# Nanobody mutations at a BrnT family toxin interface

The target was a bacterial BrnT family toxin.

Target sequence: MVKQHWIDHAIFKWDEAKAESNRRKHGVGFEQAVSAFDDPCALVRYDAAHSQEEDRFHLLGMVGTTLVLLVVFTEQDVIRIISARKATRQEVRYYERHR

Starting nanobody, numbered sequentially: QVQLVESGGGLVQAGGSLRLSCAASGAGVALGVVTWFRQAPGKEREFVAAVNVILGRTTYLPSVKGRFTISRDNAKNTVYLQMSSLKPEDTAVYYCGGGDRLGISRNGDYDYWGQGTQVTVSS

Predicted starting complex, target first:
Amino acid sequence: MVKQHWIDHAIFKWDEAKAESNRRKHGVGFEQAVSAFDDPCALVRYDAAHSQEEDRFHLLGMVGTTLVLLVVFTEQDVIRIISARKATRQEVRYYERHR
Amino acid sequence: QVQLVESGGGLVQAGGSLRLSCAASGAGVALGVVTWFRQAPGKEREFVAAVNVILGRTTYLPSVKGRFTISRDNAKNTVYLQMSSLKPEDTAVYYCGGGDRLGISRNGDYDYWGQGTQVTVSS
């Protein structure tokens, strides 16, 4: 089943089975991952290693005031969330250096 | 490495229109924000308009709001500034700037800049 979410004019979609698997594996919901896109300090990177069939990106962004996530997504007509997890300590340091 | 190239500038009469383009190049380009600034002779560089290229969120300098429209074409890695109802005070060199953060910076704290394109509006 595909779920939809909106921020402004951006549409977010994901596979619900993937969202359930991600929640079990990483303890992070895809609705929560969508919130990281509202972080004005969030950083976007191109994932050259995994961009064979379609362009894949990483977002390193904060949810609330304390939680930094790494979100893997694609962007064409809509933003499709692939996975989301808590940032590692090294990733948090990188995020803090580039705020 | 991201490169930004502006185009579409020129000479136009007051009340006229121009469309500026900011094309981003570089394999696997990932920008979070693209912003237009302008600088008239003897003046400081001034924020004009910005777009978050992931979410599509836009912001405008109040004096251009309603006259200028910023938009994006992600398939072409290009951001446009459609300028309408142009006035002589819009005369300036227009620059696009960009960075990998999603937040819009009005002070121009960006890592990548184009060379600029001249817009001249005659009375």

All structures and binding effects were predicted from computer models of the interface rather than measured.

## 1. Leu55→Tyr

Leu55, in the nanobody's CDR2, rested against target Ile7, Phe12 and Phe37. Replacing it with tyrosine gave a large predicted loss. No reliable binding pose emerged, perhaps because this hydrophobic patch could not accommodate a rigid ring with a polar tip.

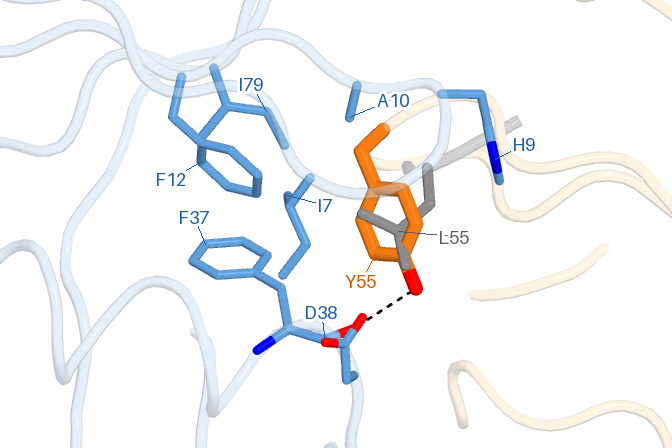
Leu55→Tyr, with the old side chain in gray, the new one in orange, and target residues including Ile7, Phe12 and Phe37 in blue. Throughout, dashed lines are the polar contacts of just the one model drawn; the text goes by what most predictions agree on, which may be fewer bonds.

## 2. Ile54→Val and Asp100→Leu

Ile54 in CDR2 contacted target Phe37 and Phe73. Asp100 in CDR3 made a backbone hydrogen bond to target Val44 and a salt bridge to Arg45. Together, the mutations caused a large predicted loss. The complex could not be modelled with confidence, and neither mutation could be singled out as the cause.

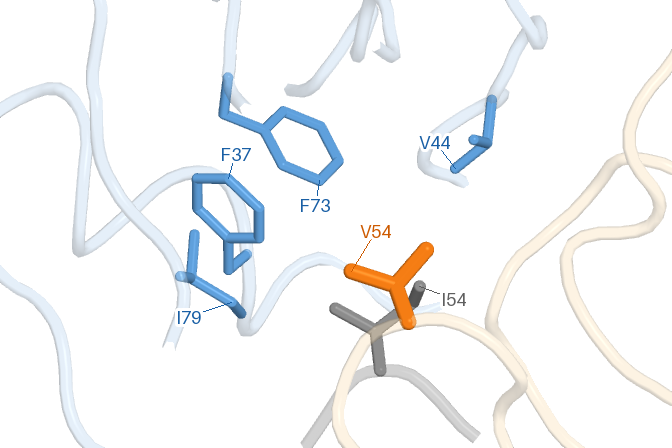
Ile54→Val beside target Phe37, Val44, Phe73 and Ile79.

## 3. Gly32→Asn

Gly32 in CDR1 only grazed target Val44. With asparagine there, the predicted loss was large. The binding pose became uncertain, possibly because a polar amide fitted poorly so close to a nonpolar side chain.

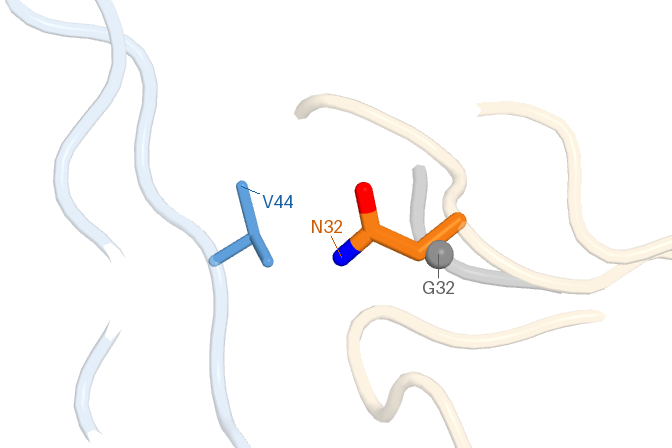
Gly32→Asn beside target Val44.

## 4. Ala30→Val

Ala30 in CDR1 nestled against target Arg45, Tyr46 and Phe57. A large predicted loss followed its mutation to valine. No dependable pose was found, suggesting little room for branching next to the backbone.

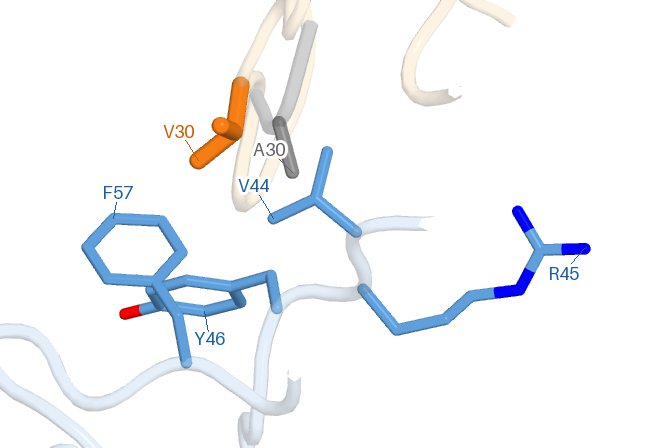
Ala30→Val overlaid on the earlier pose, with target Val44, Arg45, Tyr46 and Phe57.

## 5. Leu55→Arg

This candidate put arginine in place of the leucine lying against target Ile7, Phe12 and Phe37. The result was a large predicted loss, with no credible pose. Burying a charge among these hydrophobic residues was probably costly.

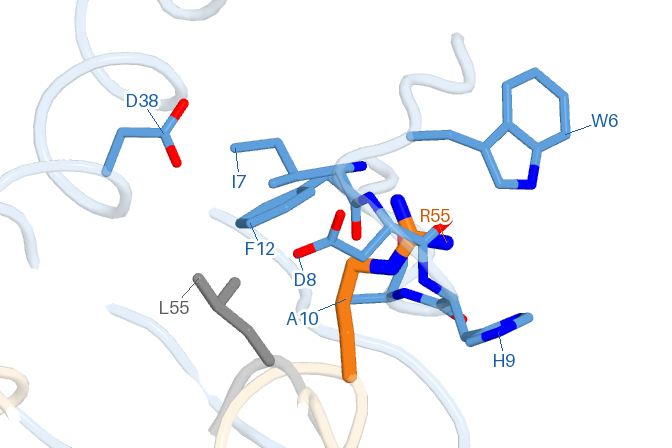
Leu55→Arg overlaid on the earlier pose, near target Ile7, Asp8, Phe12 and Asp38.

## 6. Gly32→Ala

A methyl group was added at Gly32, which lay just within reach of target Val44. Predicted binding was essentially unchanged, and the starting nanobody remained the working design.

Ala32 and the binder's Leu102 both gained packing against Val44. However, binder Leu55, Arg57 and framework Asn74 lost their respective contacts with target Ile7, Asp38 and Glu75. These changes may have cancelled out.

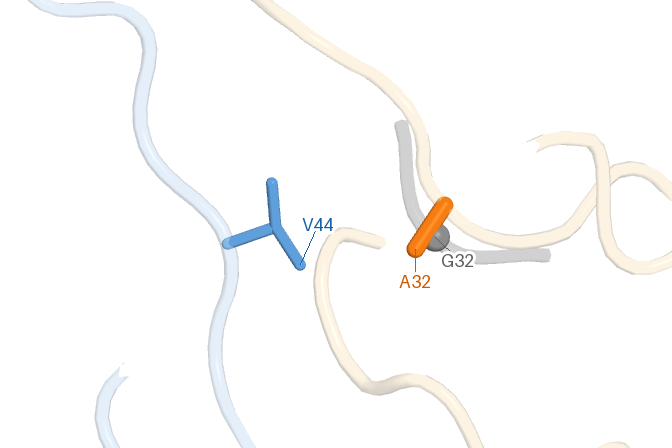
Gly32→Ala beside target Val44.

## 7. Asp100→Tyr

Tyrosine replaced the aspartate that bonded to the backbone of target Val44 and paired with Arg45. This produced a large predicted loss. The model yielded no trustworthy pose, and the ring may have been too bulky to sit beside the target strand.

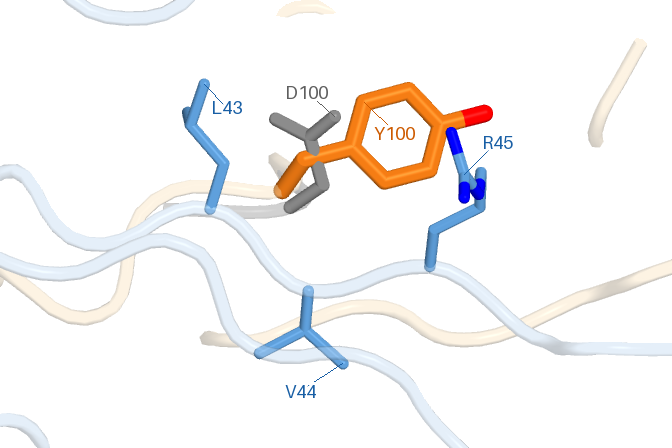
Asp100→Tyr beside target Leu43, Val44 and Arg45.

## 8. Ala30→Leu

Leucine was tested at Ala30, whose methyl group met target Arg45, Tyr46 and Phe57. The candidate showed a predicted loss.

Leu30 kept Phe57 and reached Val44, as did the binder's Leu102, but it gave up Arg45 and Tyr46. The larger side chain apparently could not settle where alanine had. Leucine branches farther from the backbone than valine, which may explain its milder penalty.

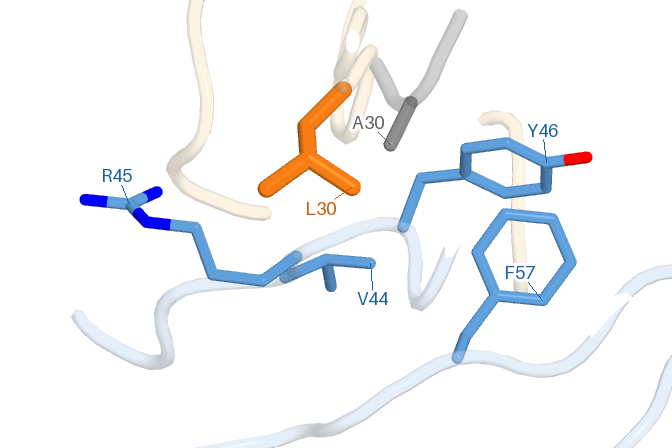
Ala30→Leu among target Val44, Arg45, Tyr46 and Phe57.

## 9. Ala30→Asp

This mutation introduced a negative charge where Ala30 touched target Arg45, Tyr46 and Phe57. The predicted loss was large, and the pose was unresolved. Any attraction to Arg45 was probably outweighed by crowding and by stripping water from a carboxylate beside aromatic rings.

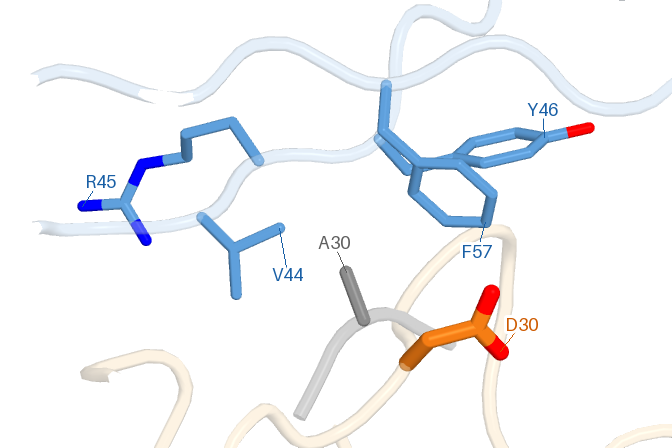
Ala30→Asp overlaid on the earlier pose, with target Arg45, Tyr46 and Phe57.

## 10. Gly103→Ser

Gly103 in CDR3 formed a backbone hydrogen bond with Pro40 in a target loop. Serine brought a predicted loss.

The original bond survived, and Ser103 added packing and a side-chain hydrogen bond to Pro40. The binder's Arg101 also settled against target His98 and Arg99. These contacts did not explain the loss, although CDR3 may have needed glycine's conformational freedom.

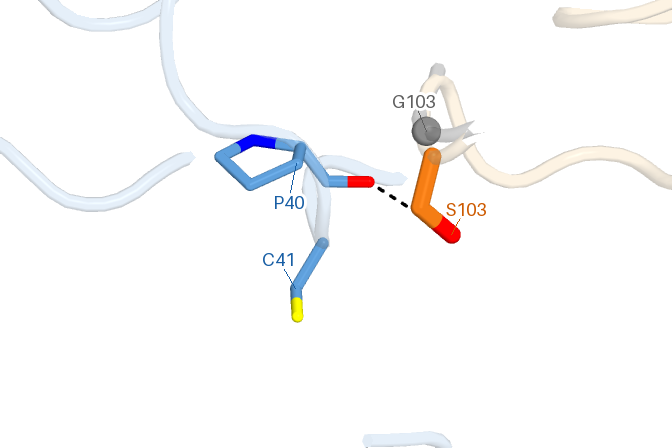
Gly103→Ser beside target Pro40 and Cys41.

## 11. Asp100→Thr

Threonine was substituted for Asp100, the partner of target Arg45 and the Val44 backbone. A predicted gain resulted, and this candidate became the working design.

Thr100 retained the backbone bond without the salt bridge, so that charge pair was dispensable. Threonine branches at its β-carbon and favors extended backbones, which may have suited pairing with the target strand.

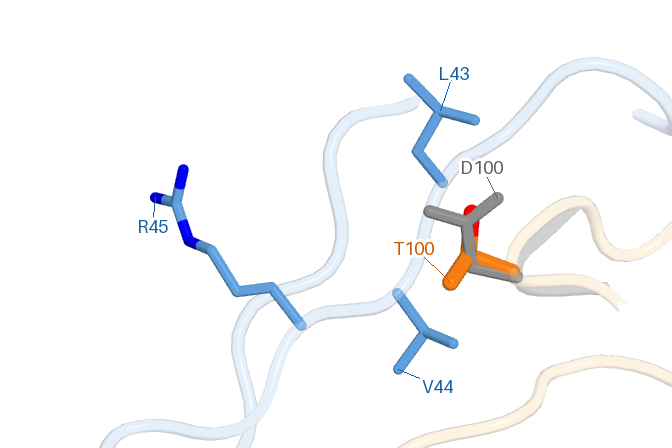
Asp100→Thr beside target Leu43, Val44 and Arg45.

## 12. Leu55→Tyr and Arg101→Tyr

In the working design, Leu55 contacted target Ile7, Ala10, Phe12 and Phe37. Arg101 in CDR3 only skimmed target Pro40 through Leu43, His98 and Arg99. Changing both to tyrosine led to a large predicted loss, with no convincing pose. Tyr55 had done likewise alone in candidate 1, so the effect of Tyr101 remained unknown.

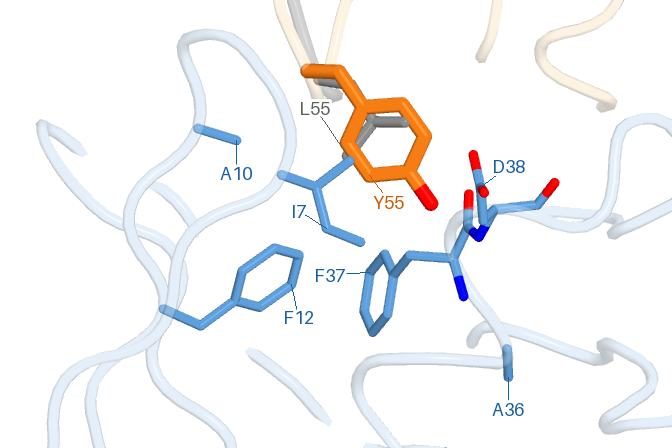
Leu55→Tyr overlaid on the earlier pose, with target Ile7, Ala10, Phe12 and Phe37.

## 13. Arg57→Lys

Arg57 in CDR2 formed salt bridges with target Asp8 and Asp38. Lysine preserved the charge but gave a predicted loss.

Lys57 made only marginal contact with Asp8, and the binder's Leu55 lost its packing against target Ile7. Lysine may have held a charge near the interface without the geometry to pair it.

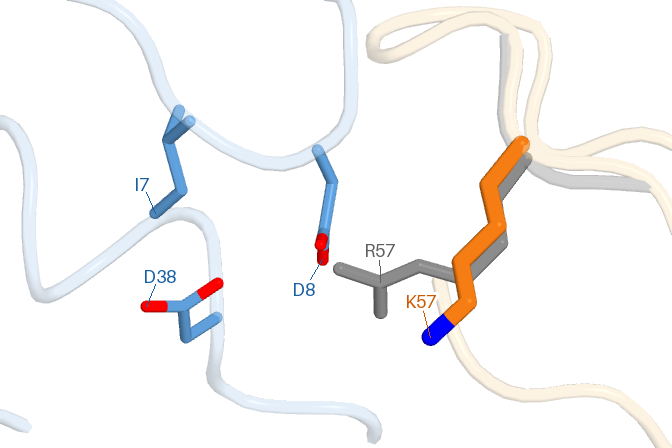
Arg57→Lys near target Ile7, Asp8 and Asp38.

## 14. Leu55→Ile and Arg101→Lys

Leu55 sat on the hydrophobic patch of target Ile7, Ala10, Phe12 and Phe37, while Arg101 loosely bordered target residues 40–43, His98 and Arg99. The pair of mutations yielded a predicted gain, and both entered the working design.

Ile55 touched only Ala10 and Phe37. Lys101 lay against target Cys41 and Leu43 and hydrogen-bonded to the His98 backbone. Either a better aliphatic fit or the new polar contact could have helped, but neither mutation was tested alone.

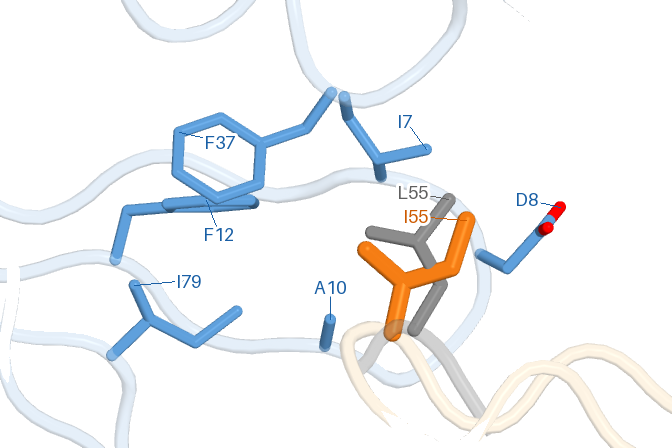
Leu55→Ile among target Ile7, Ala10, Phe12 and Phe37.

## 15. Arg57→Gly

This candidate removed the side chain bridging target Asp8 and Asp38. There was no appreciable predicted change, and the working design kept arginine.

Gly57 scarcely reached Asp8, and the binder's Lys101 lost contact with target Leu43. The salt bridges therefore seemed to add little net benefit. Glycine may have avoided lysine's penalty by leaving no unpaired charge, although the two were tested in different backgrounds.

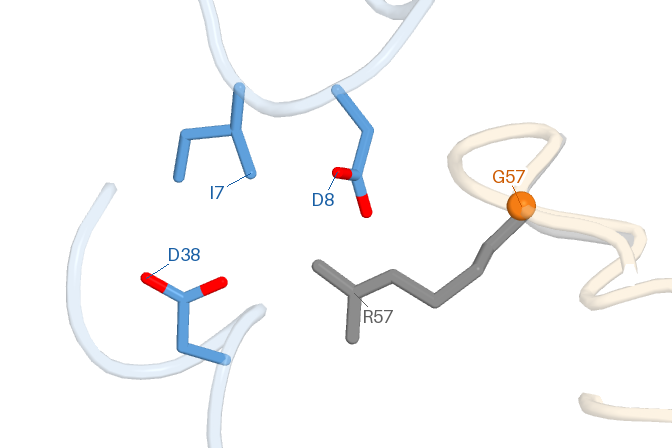
Arg57→Gly near target Ile7, Asp8 and Asp38.

## 16. Thr100→Val

Thr100 held the backbone hydrogen bond to target Val44. Exchanging its hydroxyl for a methyl group gave a predicted gain, and valine was carried into the working design.

The backbone bond persisted, while the binder's Lys101 lost its packing against target Cys41 and Leu43. The contacts thus offered no explanation. Valine plausibly kept threonine's compact, strand-favoring shape while being easier to bury.

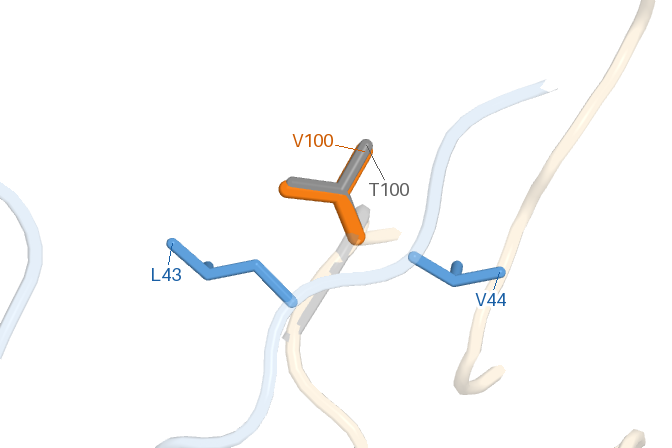
Thr100→Val beside target Leu43 and Val44.

## 17. Ile55→Gly

Ile55 rested against target Ala10 in the working design. Removing its side chain caused a large predicted loss. No pose could be assigned reliably, suggesting that the position needed aliphatic bulk to cover the patch or steady CDR2.

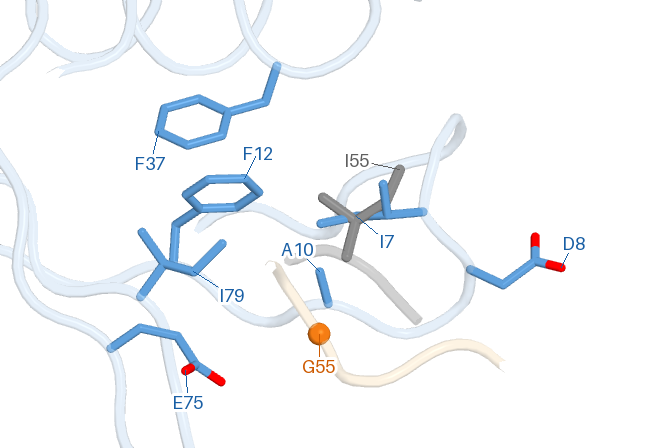
Ile55→Gly near target Ile7, Ala10, Phe12 and Phe37.

## 18. Leu102→Met

Leu102 in CDR3 fitted among target Phe37, Ala42 and Leu59 and made a backbone hydrogen bond to Ala42. Methionine delivered a predicted gain and joined the working design.

Met102 kept all these interactions and also reached target Val44. Its longer, flexible side chain probably filled the hydrophobic site more completely.

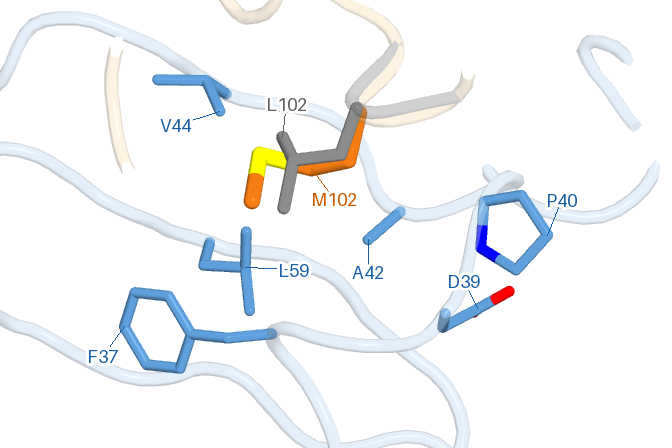
Leu102→Met among target Phe37, Ala42, Val44 and Leu59.

## Final design and target preferences

Candidate 18 was the best overall, with a confidently modelled interface and a large predicted gain over the start. It carried Leu55→Ile, Asp100→Val, Arg101→Lys and Leu102→Met.

Final sequence: QVQLVESGGGLVQAGGSLRLSCAASGAGVALGVVTWFRQAPGKEREFVAAVNVIIGRTTYLPSVKGRFTISRDNAKNTVYLQMSSLKPEDTAVYYCGGGVKMGISRNGDYDYWGQGTQVTVSS

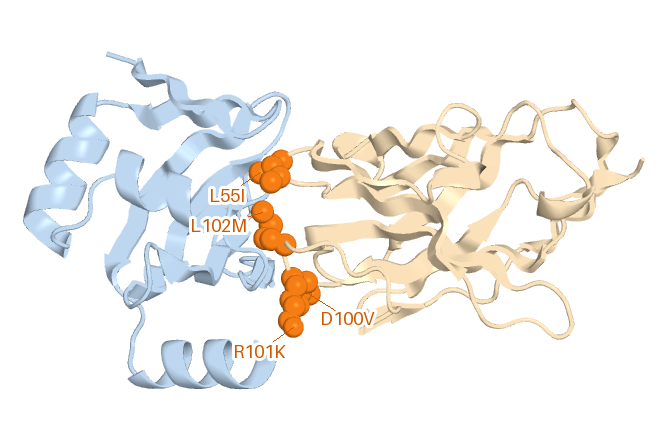
The final complex, with the target in pale blue, the nanobody in pale orange and the mutated side chains as orange spheres.

The predictions favored a CDR3 whose positions 100, 102 and 103 made backbone hydrogen bonds to target Val44, Ala42 and Pro40, respectively. Position 100 did best with a small β-branched residue, especially valine, and position 103 preferred glycine to serine. Methionine at 102 suited the hydrophobic site around target Phe37 and Leu59. Lysine at 101 reached the target's His98 backbone, though its separate contribution was unknown.

In CDR2, the models favored aliphatic coverage of the surface around target Phe37, supplied by Ile54 and by leucine or isoleucine at 55. CDR1 did best with small residues: alanine at 30, against target Tyr46 and Phe57, and glycine or alanine at 32.

The predictions argued against tyrosine, arginine or glycine at 55, anything larger than alanine among the residues tried at 30 and 32, tyrosine at 100 and lysine at 57. Hydrophobic fit and backbone pairing appeared to matter more than salt bridges, and added contacts alone did not ensure a predicted gain.